Scientist: The target is gamma-glutamylcyclotransferase from Paenibacillus: MISVFVYGTLLVGESNHYVVEPYLLSVTTGAVRGSLYQVGDYPALALPAEPDDERIVIGEWLKVTEEGLSAMDILEDYYGPGQTNEYERVWIRDRNGLHEGWVYIWTDVSGLTEITSGSWKAR

The starting nanobody, numbered sequentially along its chain, is: QLQLVESGGGLVQAGGSLRLSCTASGSAYQMGWFRQGPGKEREFVAVINVKTGYTYYVDSVKGRFTISRDNAKNTLYLQMNSLKSEDTAVYYCAAKEYGTKEWFQYWGKGTRVTVSS

Predicted complex (target, then binder):
Amino acid sequence: MISVFVYGTLLVGESNHYVVEPYLLSVTTGAVRGSLYQVGDYPALALPAEPDDERIVIGEWLKVTEEGLSAMDILEDYYGPGQTNEYERVWIRDRNGLHEGWVYIWTDVSGLTEITSGSWKAR
Amino acid sequence: QLQLVESGGGLVQAGGSLRLSCTASGSAYQMGWFRQGPGKEREFVAVINVKTGYTYYVDSVKGRFTISRDNAKNTLYLQMNSLKSEDTAVYYCAAKEYGTKEWFQYWGKGTRVTVSS
């Protein structure tokens, strides 16, 4: 059982949710510290730049099987640590302290338009 | 429209080897092999990024199966060694034309692999 925070096209009701649906065990609404940016038809999350950066990103904690994590890695173009990856996969904690797990991020969001609501669905 | 044609399936004894091929009619961002066993959902087997050559394998085939591609021939291969009865499935070649948050949209008709004990 693997927890993954999602915030874009993998959210329940969004265009790529079906990719993980066969492997999905549970869904819980959540929020993490970070900021959200527009990348064409999908978003990217950036980790807080400074300790006092209080921006948040709204999303969902998906509990999935190991096959579900592999499907997400393929979708996100993540090949493992030290590889050339479109999204990096890192560990993160929910603001409420009740959930932790994986999240896909961009390490460089220079020049991208911020989604200031912090929510893909409310953009 | 990308067209994919698999070949190389057949009947093989456990412990044996088989090589699958998939010819693509055009360019793809990623290509891969999926399989569907009797009464099961289609599952991921192996994926290759066409530009970079990076590969993924599902854990159950790691060390036994090798995905590769001949770029000049637009042909994807799956070398299957040390075959087990649980590898019995219809194997599908799949491709995605664009990499950005897209799933596999193009599928072959499949080639049947049967592993007998």

Colleague: Every structure and binding effect here is predicted by computation, not measured.

Scientist: Does a variant with lysine in place of the binder's Asn49 and tyrosine in place of Gln105 outperform the starting design?

Colleague: Asn49 hydrogen-bonds to and rests against target Tyr79, while Gln105 has no steady contact. The variant is predicted to underperform badly. No reliable pose emerges to explain why, and the start remains the running best.

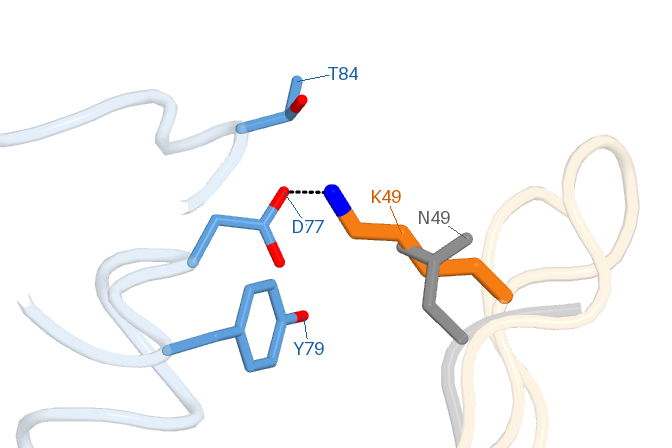
Lysine in place of Asn49 near target Asp77, Tyr79 and Thr84, with the old side chain gray, the new one orange and target residues blue. Throughout, dashed lines are the polar contacts of just the one model drawn; the text counts only contacts that most of the models share.

Scientist: With asparagine in place of Thr100 and phenylalanine in place of Trp103, is binding weaker or stronger?

Colleague: Thr100 only grazes the target, but Trp103 lies against its Tyr18, Val19, Ala71, Ile74 and Leu75. Predicted binding is much weaker. Phenylalanine misses Tyr18 and Ala71, so it may be too small for this hydrophobic patch, though the replacements aren't separated.

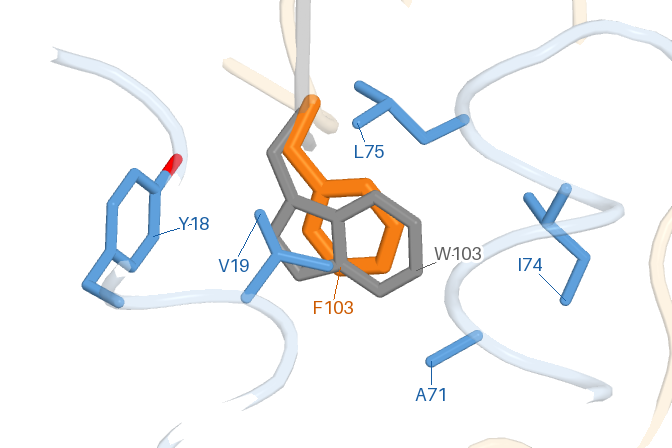
Phenylalanine in place of Trp103, among target Tyr18, Val19, Ala71, Ile74 and Leu75.

Scientist: What happens with isoleucine in place of Val47 and aspartate in place of Phe104?

Colleague: Both old residues touch target Ile74. Modelled binding falls sharply, with no trustworthy pose. A charge beside that nonpolar side chain is plausibly costly.

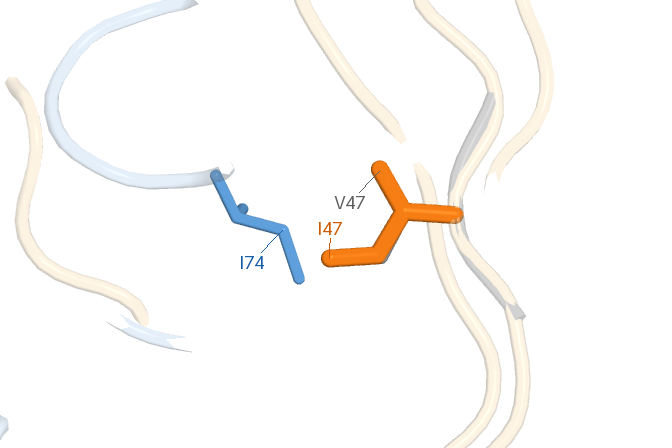
Isoleucine in place of Val47 beside target Ile74, laid onto the earlier design's pose.

Scientist: Does arginine in place of Gln30, with valine in place of Tyr56, outperform the running best?

Colleague: Gln30 hydrogen-bonds to target Asp77. Tyr56 bonds to the backbone of target Asp73 and Tyr78 and lies against Asp73, Ile74 and Tyr79. This variant is predicted to bind better and becomes the running best. Arg30 forms a salt bridge with Asp77, touches Ile74 and bonds to its backbone, while Val56 keeps only Ile74. Arginine's fit to this acidic spot seems the likelier benefit, but the two arrive together.

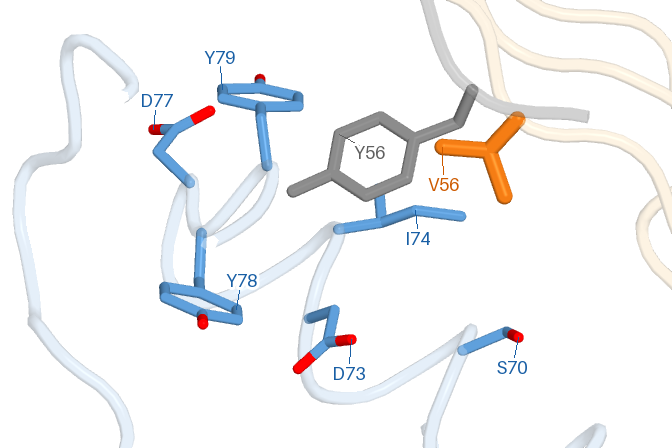
Valine in place of Tyr56, near target Asp73, Ile74, Tyr78 and Tyr79.

Scientist: Is binding looser or tighter with valine in place of Lys101 and leucine in place of Phe104?

Colleague: Lys101 makes a salt bridge with target Glu76, hydrogen-bonds to Tyr87 and Asn16, and touches Tyr42 and Leu75. Phe104 now just brushes target Tyr18 and Ile74. Binding is expected to be far looser. The pose is uncertain, but valine cannot supply that salt bridge, which may contribute.

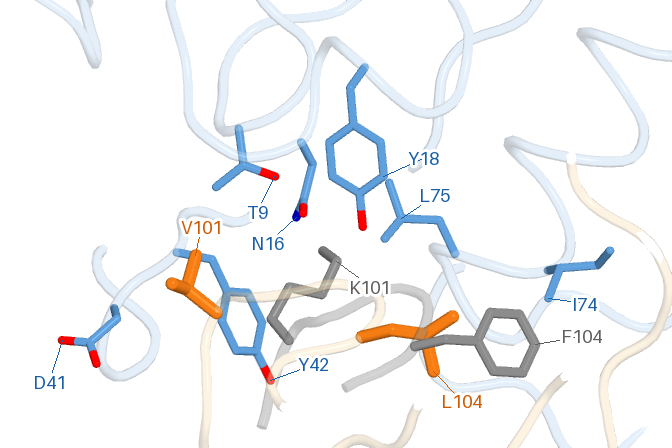
Valine in place of Lys101 and leucine in place of Phe104, near target Asn16, Tyr18, Tyr42, Ile74 and Leu75.

Scientist: Suppose aspartate goes in place of Lys51 and serine in place of Tyr54. What happens to binding?

Colleague: Lys51 has no steady partner, while Tyr54 touches target Tyr79 and Gln83, hydrogen-bonding to the latter. Predicted binding increases, and both replacements carry forward. Ser54 keeps that bond and the Tyr79 contact, Asp51 stays unengaged, and binder Tyr29 and Asn49 lose hydrogen bonds. The contacts don't explain the gain.

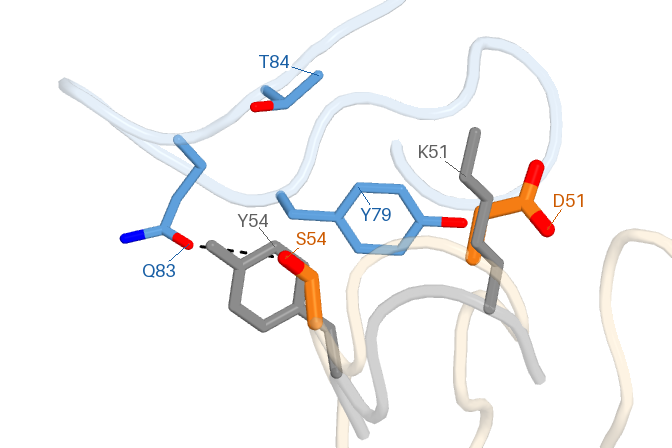
Serine in place of Tyr54 and aspartate in place of Lys51, with target Tyr79, Gln83 and Thr84.

Scientist: Does isoleucine in place of Val47, with threonine in place of Lys101, beat the running best?

Colleague: Val47 touches target Ile74, and Lys101 engages target Asn16, Tyr42, Glu76 and Tyr87. The variant is computed to fall far short. Ile47 still meets Ile74, and Thr101 keeps Tyr42 and the backbone bond to Asn16. Glu76 and Tyr87 are lost, suggesting that lysine's reach and charge matter.

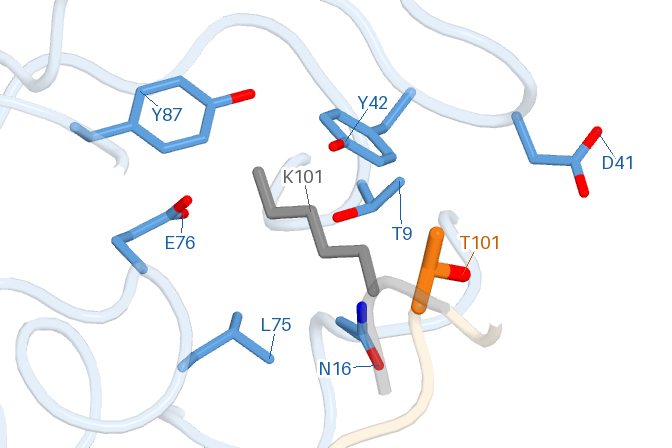
Threonine in place of Lys101, near target Asn16, Tyr42, Glu76 and Tyr87.

Scientist: With tyrosine in place of Val56, does the nanobody bind less or more strongly?

Colleague: Val56 currently rests on target Ile74 and Tyr79. The prediction is stronger binding, so this becomes the running best. The restored tyrosine keeps both contacts and hydrogen-bonds to target Ser70 and Asp73. A ring with a hydroxyl apparently suits this partly polar surface, which also supports arginine as the source of the earlier gain.

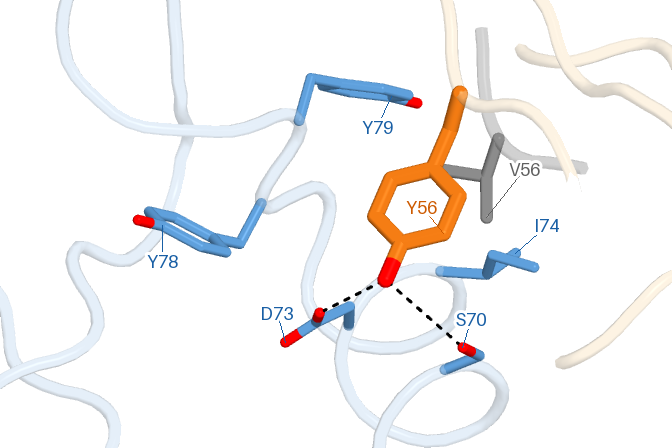
Tyrosine in place of Val56, near target Ser70, Asp73, Ile74 and Tyr79.

Scientist: What does isoleucine in place of Phe104 do to binding?

Colleague: Phe104 sits against target Ile74. Predicted binding drops steeply. Isoleucine finds no lasting contact, and binder Lys101 loses its packing against target Glu76. Being hydrophobic seems insufficient here without the ring's reach and shape.

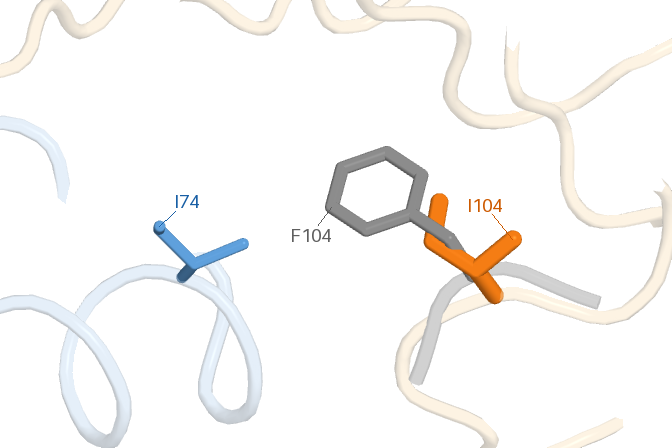
Isoleucine in place of Phe104, with target Ile74.

Scientist: Does tyrosine in place of both Ser54 and Trp103 outperform the running best?

Colleague: Ser54 touches target Tyr79, and Trp103 covers target Val19, Ala71, Ile74 and Leu75. The variant is predicted to do far worse. Tyr54 adds contacts, but Tyr103 misses Ala71, and binder Tyr56 lets go of target Asp73 and Tyr79. Either the smaller ring at 103 or the disturbance at 56 could be responsible.

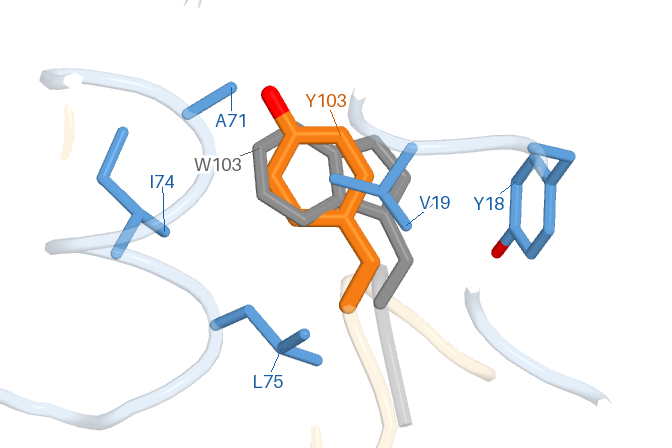
Tyrosine in place of Trp103, among target Tyr18, Val19, Ala71, Ile74 and Leu75.

Scientist: Is binding weaker or stronger with asparagine in place of Arg30 and tyrosine in place of Val47?

Colleague: Both old residues touch target Ile74, and Arg30 pairs with target Asp77. Modelled binding is weaker. Tyr47 additionally reaches target Tyr79, but Asn30 only skims Asp77. Losing the salt bridge and backbone bond probably outweighs the extra packing.

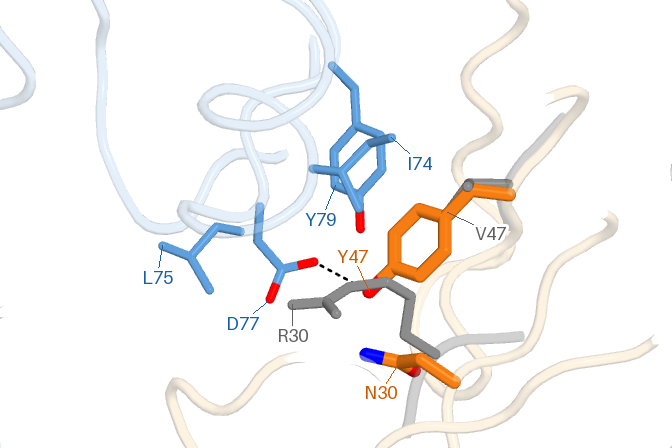
Asparagine in place of Arg30 and tyrosine in place of Val47, near target Ile74, Asp77 and Tyr79.

Scientist: What happens with tyrosine in place of Thr55?

Colleague: Thr55 scarcely meets target Tyr79. Expected binding stays about level, so threonine remains. Tyr55 bonds to target Gln83 through its backbone, while binder Tyr56 loses target Asp73 and Tyr79. The changes may cancel.

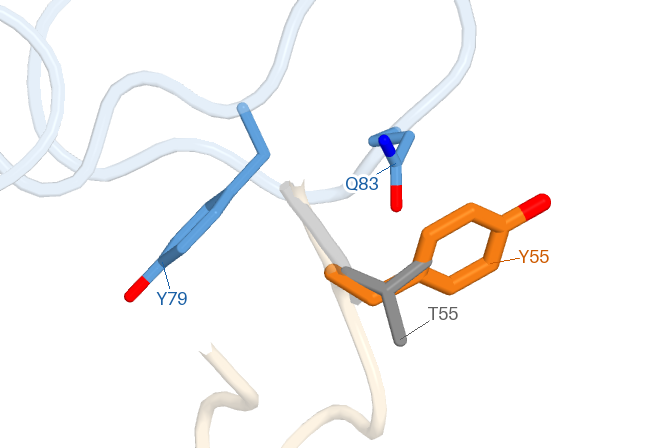
Tyrosine in place of Thr55, near target Tyr79 and Gln83.

Scientist: Does glutamine in place of Arg30, with glycine in place of Lys101, beat the running best?

Colleague: The old residues form the salt bridges to target Asp77 and Glu76, respectively. Predicted binding is far poorer. There is no dependable pose, plausibly because both positive partners for that acidic pair are gone.

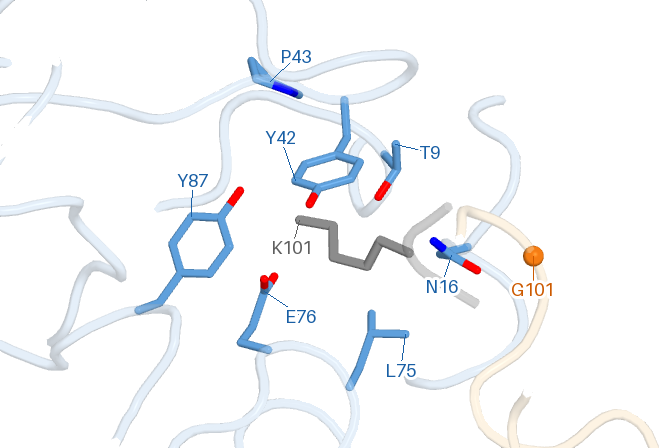
Glycine in place of Lys101, laid onto the earlier design's pose near target Asn16, Tyr42, Glu76 and Tyr87.

Scientist: Does glycine in place of Glu102 loosen or tighten binding?

Colleague: Glu102 only brushes target Asn16 and Leu75. Computed binding is about equal, and glutamate stays. Glycine grazes the same residues, so this side chain seems to contribute little.

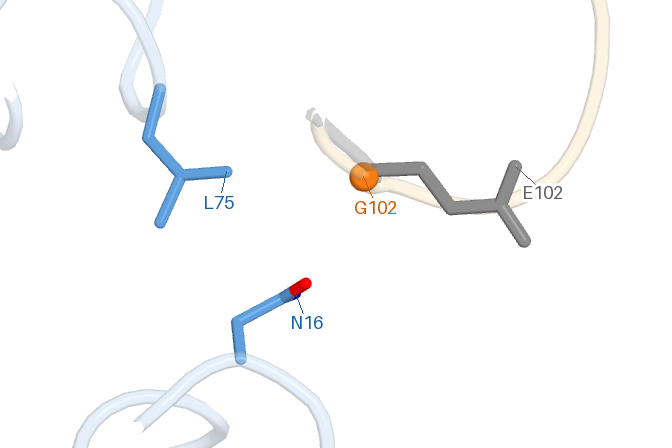
Glycine in place of Glu102, near target Asn16 and Leu75.

Scientist: Suppose methionine goes in place of both Val47 and Thr55. How does binding respond?

Colleague: Val47 rests on target Ile74, and Thr55 skims target Tyr79. Predicted binding decreases. Met47 reaches both, while Met55 remains marginal. Binder Asn49 loses Tyr79, and binder Trp103 trades target Leu75 for Tyr18, so the extra bulk may unsettle the packing.

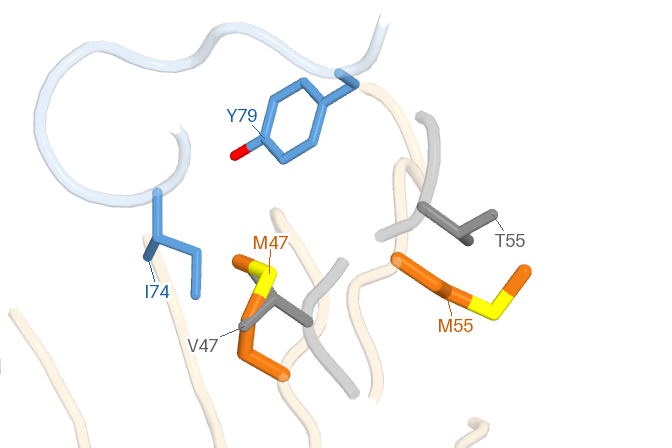
Methionine in place of Val47 and Thr55, near target Ile74 and Tyr79.

Scientist: Does glutamate in place of Ser54, with valine in place of Phe104, outperform the running best?

Colleague: Ser54 touches target Tyr79, and Phe104 touches target Ile74. The variant is predicted to underperform by a wide margin. Glu54 bonds to target Thr84, Val104 has no steady partner, and the pose shifts, taking binder Arg30 and Val47 off Ile74. Either replacement could drive that movement.

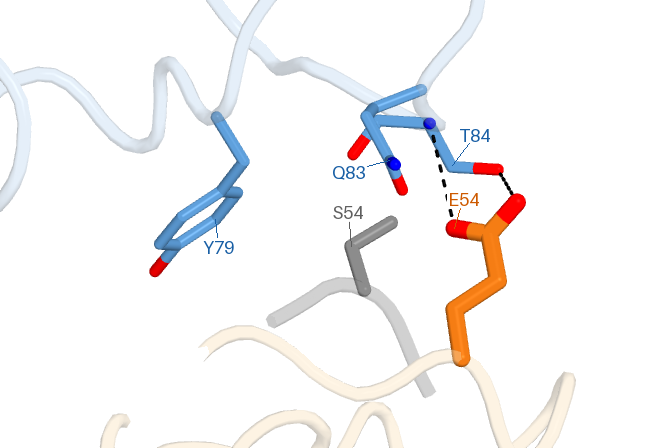
Glutamate in place of Ser54, near target Tyr79, Gln83 and Thr84.

Scientist: Which design is best overall?

Colleague: The one with arginine in place of Gln30, aspartate in place of Lys51 and serine in place of Tyr54, with Tyr56 restored. It has a confidently modelled interface and is predicted to bind far better than the start: QLQLVESGGGLVQAGGSLRLSCTASGSAYRMGWFRQGPGKEREFVAVINVDTGSTYYVDSVKGRFTISRDNAKNTLYLQMNSLKSEDTAVYYCAAKEYGTKEWFQYWGKGTRVTVSS

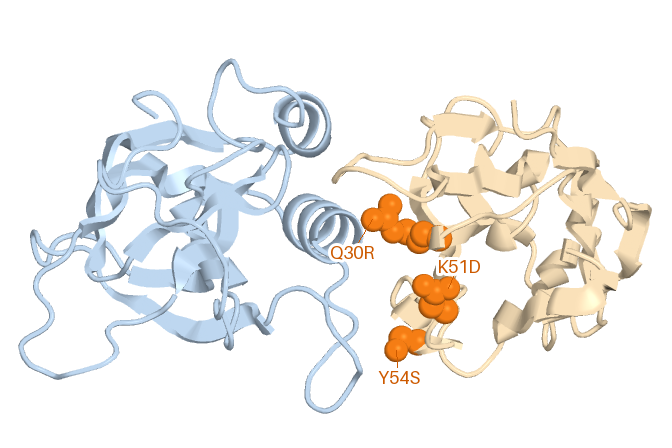
The final complex, with the target pale blue, the binder pale orange and side chains that differ from the start as orange spheres.

Scientist: So what does this target want from a binder?

Colleague: The predictions favor hydrophobic cover around the target's helical Ile74, supplied by binder Phe44, Val47, Trp103 and Phe104. They also favor long, positive side chains, binder Arg30 and Lys101, facing target Asp77 and Glu76. Binder Tyr56 combines packing with hydrogen bonds to target Ser70 and Asp73. Asp51 and Ser54 are favored as a pair, for unclear reasons, while binder positions 55 and 102 each tolerate the replacement made alone.

The predictions argue against trading the rings at 56 and 104 for branched side chains, which single replacements show directly. On evidence from paired replacements only, they also disfavor shrinking Trp103, enlarging Val47, or removing the positive charge at 30 or 101.